Student: The target is a PadR-like family transcriptional regulator from Actinomycetota.

Target sequence: MTNEDRRPVWLRGVLDFCLLALLADGEAYGYELARRLEEHGLGTVPGGSLYPALLRREKLGHLRAEWRAGEGGPGRKYYAITPTGRAALEREAVAWRGFAAGVEATITGVAAR

Starting minibinder: SSAEARRRFLRYVREGRLDEARRFSKRLAEALRRAGAIPEKLFKPVKAIFDHPNPPLDFLEQAFYEVLSKLEEAE

Modelled complex:
């Protein structure tokens, strides 16, 4: 358990929240969302985590989804945030900022080397 | 079971056995359709993906997890 990248462990707990936040800026399909999370420095999203997270939020009514036909290929599912999802995102973002501040306060004395 | 199906699909993908992952997913979807566990509006797009001989991985994964979700509901 030494020298391992802990981001996959941390991301597992916040993945669907992050996906919801990305969708607030516009609709997207799953692989596009995974790429954006990597661009934010959150690490590689395992395929086995991505779609279950999207489905959980869809079942809660926070996302809606639509299968769209592909040009010359199979279609894919696009996700968009709902009004219920936007309300949930706002509440969760406030709660997250408080939680994150708590984590930072807890580790304040740890040397950064 | 859905847990076993998930593990088997992920193993195929991890090992680069994408044709086996696709064929497994197709058989699962067809079985669920025959059992009435997948609605037509979901079955048609996922079947179209599984019928392609070499679908892109992201399409295959998305379609598989849709089918897996219906297997979970049926359990």
């Amino acid at each position: 358990m030494t020298n391992e990248d802990r981001r996959p462990v941390w991301l597992r707990g916040v993945l669907d929240f992050c996906l919801l936040a990305l969708l607030a800026d516009g609709e997207a399909y799953g692989y596009e969302l995974a790429r954006r999370l990597e661009e934010h420095g959150l690490g590689t999203v395992p395929g086995g985590s991505l779609y279950p997270a999207l489905l959980r939020r869809e079942k809660l009514g926070h996302l809606r989804a639509e299968w769209r036909a592909g040009e010359g290929g199979p279609g894919r599912k696009y996700y968009a945030i709902t009004p219920t999802g936007r309300a949930a995102l706002e509440r969760e973002a406030v709660a997250w900022r408080g939680f994150a501040a708590g984590v930072e306060a807890t580790i304040t004395g740890v040397a950064a080397r | 079971s859905s847990a076993e199906a998930r593990r088997r699909f992920l193993r195929y993908v991890r090992e680069g056995r994408l044709d086996e992952a696709r064929r497994f997913s197709k058989r699962l979807a067809e079985a669920l359709r025959r059992a009435g566990a997948i609605p037509e509006k979901l079955f048609k797009p996922v079947k179209a993906i599984f019928d392609h001989p070499n679908p892109p991985l992201d399409f295959l994964e998305q379609a598989f997890y849709e089918v897996l979700s219906k297997l979970e509901e049926a359990e």

Tutor: Every structure and effect on binding here is computed, not measured.

Student: Is the binder's Gln62 to Tyr variant expected to keep, gain or lose binding?

Tutor: Likely to lose a great deal. Gln62, in the binder's fourth helix, lies against the target's Tyr51, Trp67 and Lys77 and hydrogen bonds to the Lys77 backbone. With tyrosine, no reliable complex emerges, so the ring is probably too bulky for this niche.

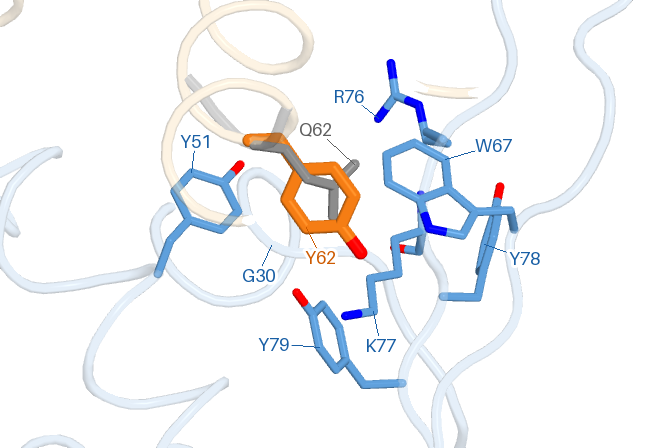
Gln62 to Tyr is overlaid on the earlier pose near Tyr51, Trp67 and Lys77, with the old side chain gray, the new one orange and target residues blue. The close-ups each come from a single predicted structure, whose polar contacts are dashed; the discussion ignores those that don't recur across predictions.

Student: Does Glu73 to Leu raise, lower or preserve binding?

Tutor: It is predicted to preserve it, and the baseline stands. Glu73, further along that helix, gives up its salt bridge to the target's Lys59, which leucine only grazes. Binder Ser69 also loses its hydrogen bond to that lysine, while binder Tyr65 reaches the target's Gly47. The links to Lys59 appear dispensable.

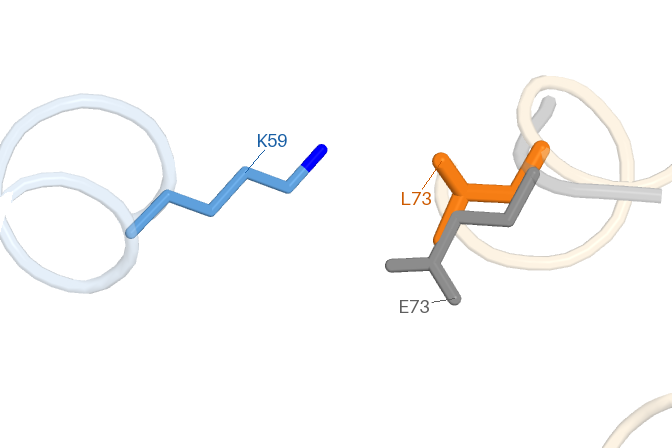
Glu73 to Leu is shown beside the target's Lys59.

Student: Could Val46 to Phe weaken the interaction?

Tutor: Yes, it likely does. Both side chains rest on the target's Trp67 from the binder's third helix. With phenylalanine, however, binder Leu42 leaves Trp67, and binder Arg6 and Gln62 lose their hydrogen bonds to the target backbone. The larger ring may nudge its neighbors out of place.

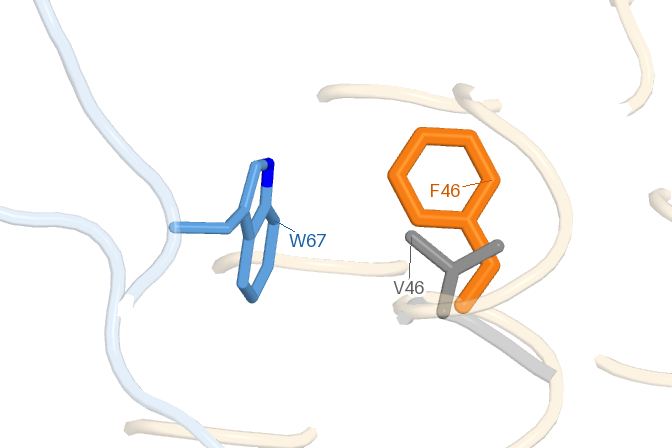
Val46 to Phe is shown with the target's Trp67.

Student: What is expected from Pro45 to Leu, His52 to Gln and Asp58 to Glu together?

Tutor: A large predicted loss. The binder shifts: residue 45 trades the target's Trp67 for Leu50, loop residue 52 leaves the target's Pro74, and residue 58 loses the target's Tyr31, Tyr51 and Arg76. Binder Val46 and Ile49 also come off Trp67. No single mutation can be blamed.

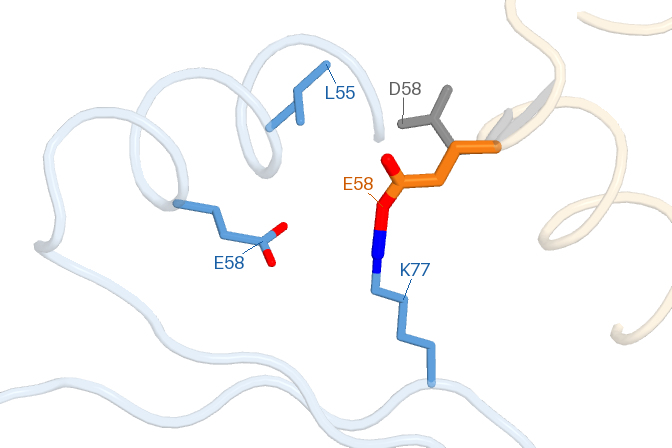
Asp58 to Glu is shown near the target's Leu55, Glu58 and Lys77, with the old binder overlaid on the new pose.

Student: Indicate whether Arg6 to Tyr with Pro45 to Gly raises, lowers or preserves binding.

Tutor: It lowers predicted binding sharply, leaving no dependable placement. Arg6, in the first helix, had donated a hydrogen bond to the backbone of the target's Gly48, and Pro45 had covered the target's Trp67. Tyrosine may not reproduce that bond, and glycine has no side chain to pack, so either could be responsible.

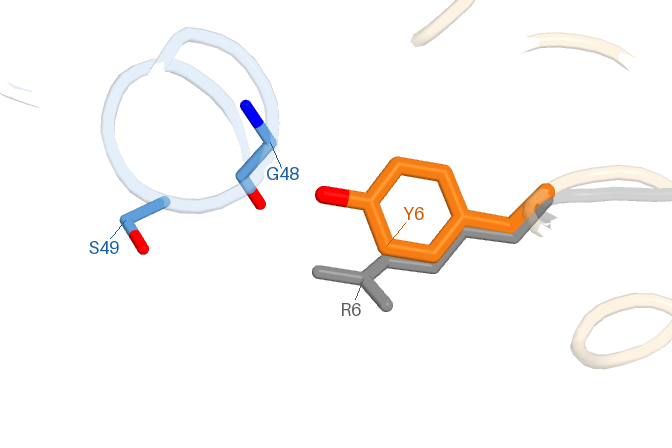
Arg6 to Tyr is overlaid on the earlier pose near the target's Gly48 and Ser49.

Student: Could Leu42 to Ala with Glu66 to Arg weaken the interaction?

Tutor: Yes, probably severely, and the arrangement becomes uncertain. Both original residues touch the target's Trp67, and Glu66, in the fourth helix, forms a salt bridge with the target's Lys77. Arginine would put a positive charge beside that lysine, a plausible cause, though alanine also removes packing surface.

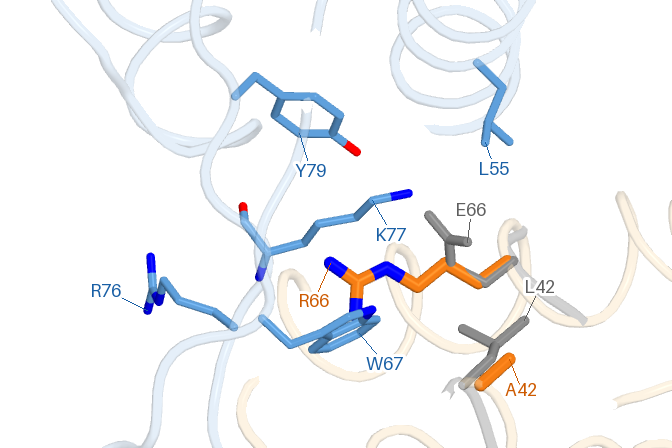
Glu66 to Arg and Leu42 to Ala are overlaid on the earlier pose near the target's Trp67 and Lys77.

Student: Should Leu10 to Gln, Pro45 to Ala and Glu66 to Met keep, gain or lose binding?

Tutor: Likely to lose much of it, with no convincing complex. Leu10 had no consistent target contact. Alanine offers the target's Trp67 less surface than proline, and methionine cannot form a salt bridge with the target's Lys77, but these effects cannot be separated.

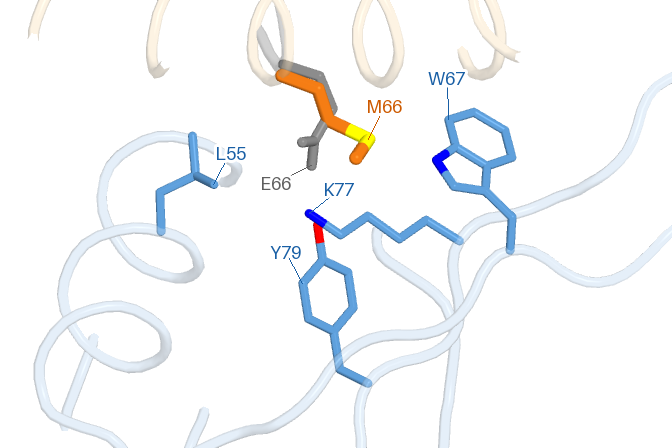
Glu66 to Met is shown among the target's Leu55, Trp67, Lys77 and Tyr79.

Student: Do His52 to Tyr and Gln62 to Glu raise, lower or preserve binding?

Tutor: They are predicted to raise it, and this becomes the baseline. Tyr52 extends the loop's contact from the target's Pro74 to Gly73 as well. Glu62, shaped much like glutamine, keeps the earlier contacts and adds a hydrogen bond to the target's Tyr79. Either may contribute, and the gain comes despite binder Leu42 leaving the target's Trp67.

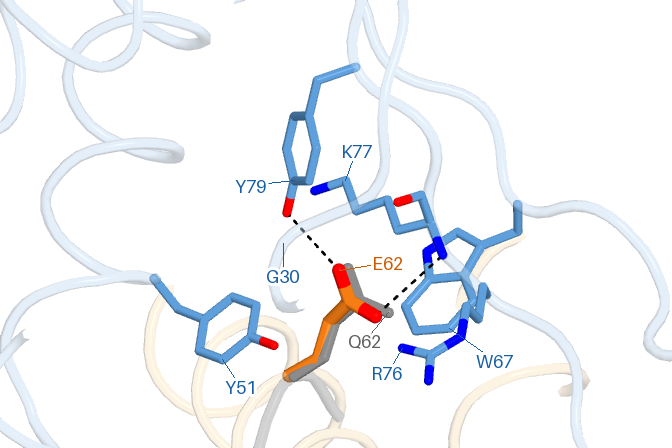
Gln62 to Glu is shown with the target's Tyr51, Trp67, Lys77 and Tyr79.

Student: Could Glu61 to Tyr with Glu72 to Arg weaken the interaction?

Tutor: Yes, it likely does. In the fourth helix, Tyr61 keeps contact with the target's Tyr51 and adds Gly47, but Arg72 abandons the salt bridge that Glu72 makes with the target's Lys59 in this baseline. Replacing two acids may suit a surface bearing lysines and arginine poorly.

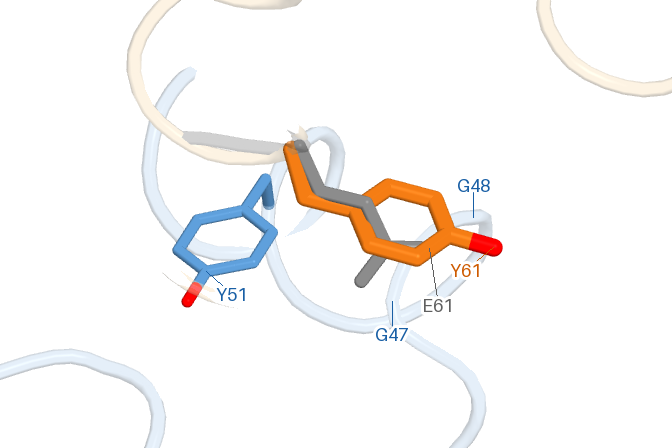
Glu61 to Tyr is shown by the target's Gly47, Gly48 and Tyr51.

Student: Is the Glu62 to Phe variant expected to keep, gain or lose binding?

Tutor: Likely to lose it heavily, with no trustworthy pose. Phenylalanine cannot make glutamate's hydrogen bonds to the target's Tyr79 and Lys77 backbone. Since tyrosine also fared badly here, the niche seems to need a slender polar side chain.

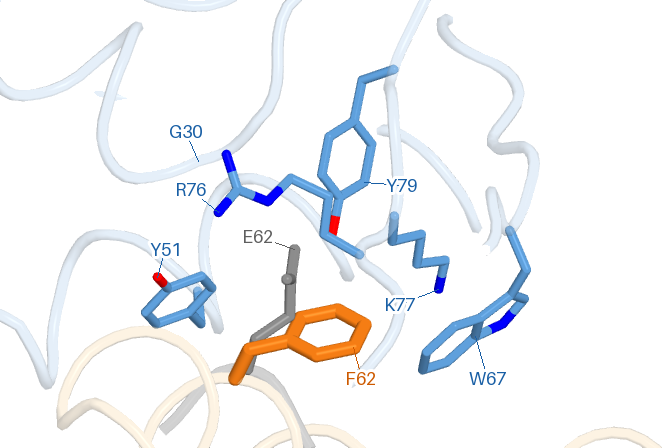
Glu62 to Phe is shown amid the target's Tyr51, Trp67, Lys77 and Tyr79.

Student: What do Tyr52 to His and Ala63 to Ser do to binding?

Tutor: They lower it greatly in the prediction. Histidine loses tyrosine's hold on the target's Gly73 and Pro74, while residue 63, in the fourth helix, only brushes the target's Trp67 either way. That hints that Tyr52 matters, although serine could also unsettle its helix.

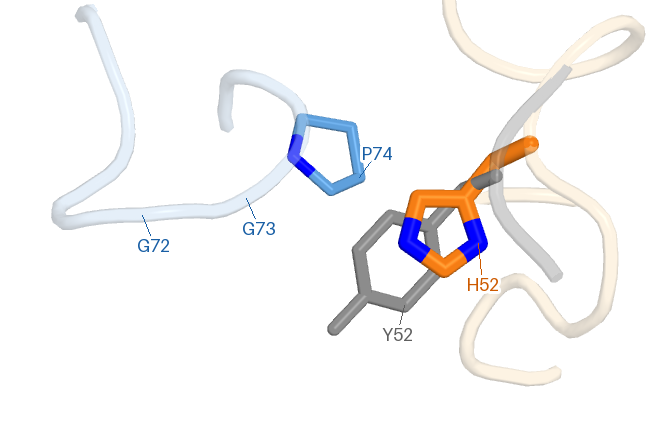
Tyr52 to His is shown next to the target's Gly72, Gly73 and Pro74.

Student: Could Asp58 to Glu with Glu61 to Asp weaken the interaction?

Tutor: Unlikely; it should stay similar, so the baseline is unchanged. Binder Glu58 retains the target's Tyr31 and the Arg76 salt bridge, but loses its backbone hydrogen bond to Tyr51. Binder Asp61 still touches Tyr51 and gains a hydrogen bond to Tyr31, while binder Glu62 loses its bond to the target's Tyr79. With both charges kept, the exchanges seem to balance.

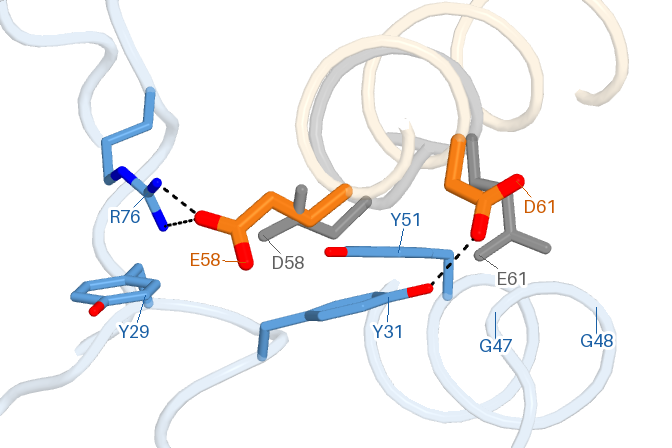
Asp58 to Glu and Glu61 to Asp are shown with the target's Tyr31, Tyr51 and Arg76.

Student: Is Pro45 to Asn with Glu73 to Gln expected to keep, gain or lose binding?

Tutor: Likely to lose a lot, though the contacts hardly explain it. Asn45 still meets the target's Trp67, and residue 73 only skims the target's Lys59 before and after. Since leucine at 73 was tolerated earlier, suspicion falls on losing proline's rigid, nonpolar ring.

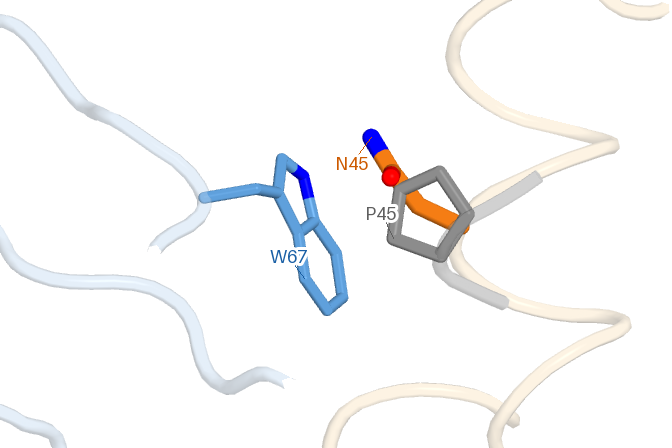
Pro45 to Asn is shown against the target's Trp67.

Student: Indicate whether Leu10 to Glu, Ile38 to Leu and Ile49 to Val raise, lower or preserve binding.

Tutor: They raise predicted binding, and all three join the baseline. Residue 10 remains at the fringe of the target's Gly48, and loop residue 38 has no steady contact. Val49, in the third helix, keeps the target's Pro74 but lets go of Trp67. Binder Glu66 gains packing on the target's Lys77, while binder Glu62 loses its bond to Tyr79. These changes offer no clear explanation.

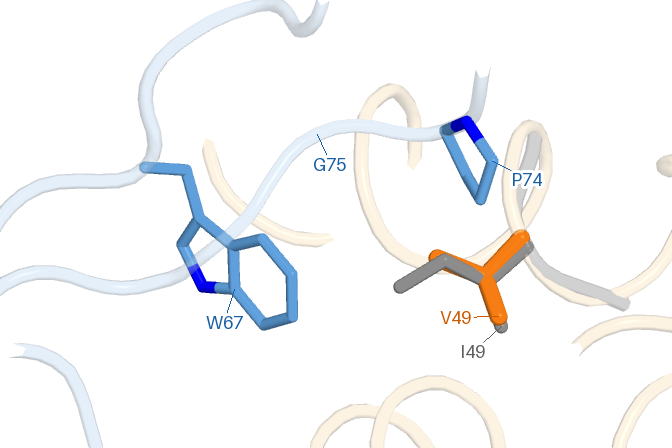
Ile49 to Val is shown near the target's Trp67, Pro74 and Gly75.

Student: Could Phe59 to Ser with Glu62 to Gln weaken the interaction?

Tutor: Unlikely; it should stay about level, and neither is carried forward. Phe59, in the fourth helix, lies across the target's Pro74, Gly75 and Arg76, which serine scarcely reaches. Gln62 keeps its packing and hydrogen bonds to the target's Tyr79 instead of the Lys77 backbone. Binder Pro56 picks up Pro74, and binder Glu66 leaves the target's Trp67. The ring at 59 appears inessential.

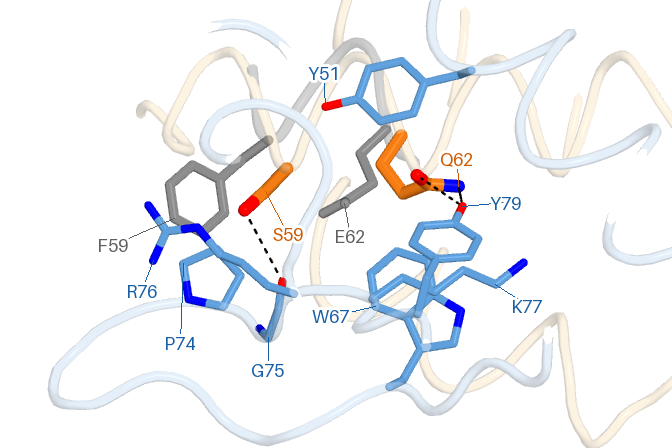
Glu62 to Gln and Phe59 to Ser are shown with the target's Tyr51, Trp67, Pro74 to Lys77, and Tyr79.

Student: Should Val46 to Leu with Glu62 to Arg keep, gain or lose binding?

Tutor: Likely a steep loss, with no credible placement. Leucine adds bulk against the target's Trp67, and arginine brings a long, positive side chain to the niche beside the target's Lys77. Both positions have resisted larger residues before, so both are suspects.

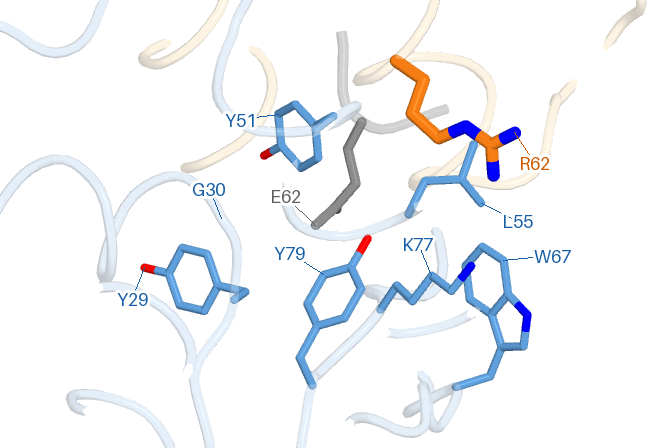
Glu62 to Arg is shown among the target's Tyr51, Trp67, Lys77 and Tyr79.

Student: Does Phe59 to Gln raise, lower or preserve binding?

Tutor: It is predicted to raise it, giving a new baseline. Glutamine still rests on the target's Arg76, and now hydrogen bonds to the backbone of Pro74 and Gly75. That loop's exposed backbone seems to reward a polar partner with enough reach, which phenylalanine cannot be and serine is probably too short to be.

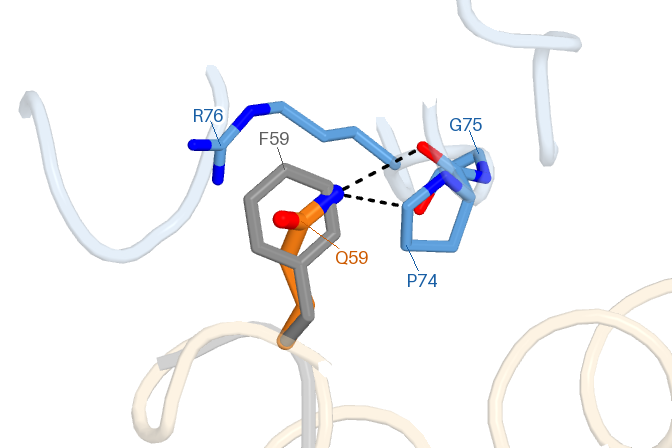
Phe59 to Gln is shown alongside the target's Pro74, Gly75 and Arg76.

Student: Could Ala48 to Trp with Glu61 to Pro weaken the interaction?

Tutor: Yes, likely by a wide margin, leaving the pose unresolved. Ala48, in the third helix, just reaches the target's Pro74, where tryptophan may crowd the loop. Proline could kink the fourth helix where Glu61 meets the target's Tyr51. Either might suffice.

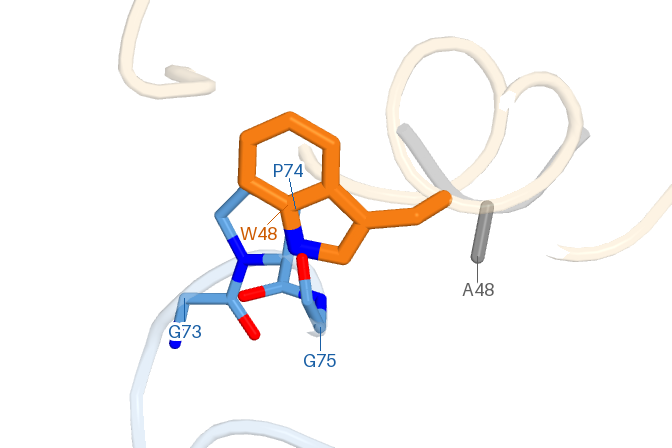
Ala48 to Trp is overlaid on the earlier pose near the target's Gly73, Pro74 and Gly75.

Student: Are Glu62 to Val, Tyr65 to Glu and Glu66 to Asn expected to keep, gain or lose binding?

Tutor: Likely to lose it badly, with no well-defined complex. Together they remove Glu62's hydrogen bond to the target's Lys77 backbone, Tyr65's broad cover of the target's Gly47, Gly48, Tyr51 and Pro52, and Glu66's salt bridge to Lys77. Their individual shares are unknown.

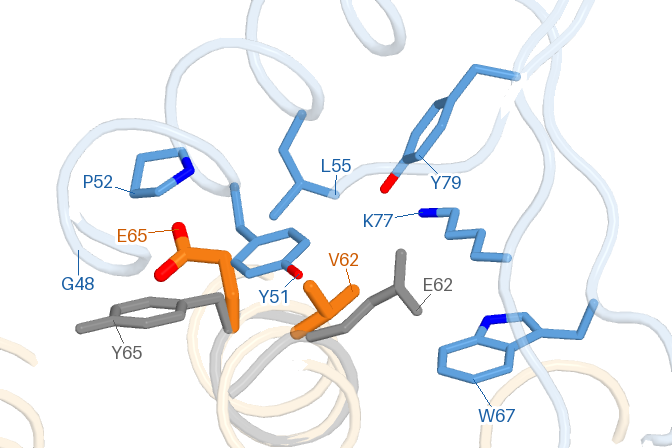
Glu62 to Val and Tyr65 to Glu are overlaid on the earlier pose near the target's Gly48, Tyr51, Pro52, Trp67 and Lys77.

Student: Which design comes out best overall?

Tutor: The one carrying Leu10 to Glu, Ile38 to Leu, Ile49 to Val, His52 to Tyr, Phe59 to Gln and Gln62 to Glu. It has a confidently modelled interface and is predicted to bind far better than the start.

Its sequence: SSAEARRRFERYVREGRLDEARRFSKRLAEALRRAGALPEKLFKPVKAVFDYPNPPLDQLEEAFYEVLSKLEEAE

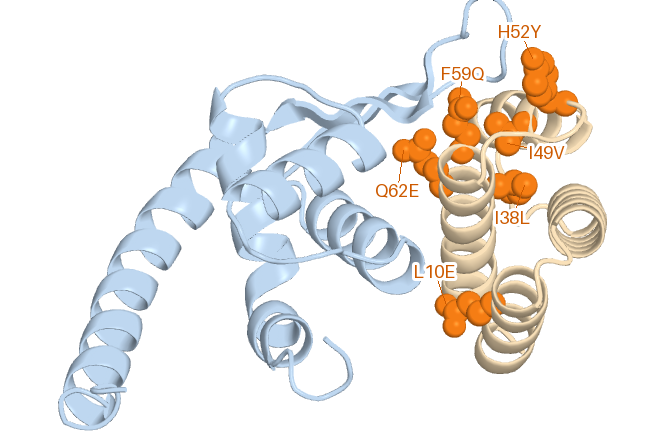
The final complex is shown with the target pale blue, the binder pale orange and the side chains that differ from the start as orange spheres.

Student: What does this target want from a binder?

Tutor: The predictions favor a fourth helix with slender, polar Glu or Gln at 62, tucked among the target's Tyr51, Trp67 and Lys77. Around it, they favor keeping acids at 58 and 66 for the target's Arg76 and Lys77, and Tyr65 over the target's Gly47, Gly48, Tyr51 and Pro52, though those positions were only changed alongside others.

The target's loop from Gly72 to Gly75 is best served by Gln59 bonding to its backbone, with Tyr52 and Val49 against Pro74. Compact, nonpolar Pro45 and Val46 suit the target's Trp67, and Arg6 supplies a hydrogen bond to the target's Gly48. Binder position 73 looks more forgiving.

The predictions argue most directly against aromatic rings at 62 and phenylalanine at 46. On evidence from combined mutations, they also discourage replacing Pro45, placing positive charge at 62 or 66, and putting proline within the fourth helix.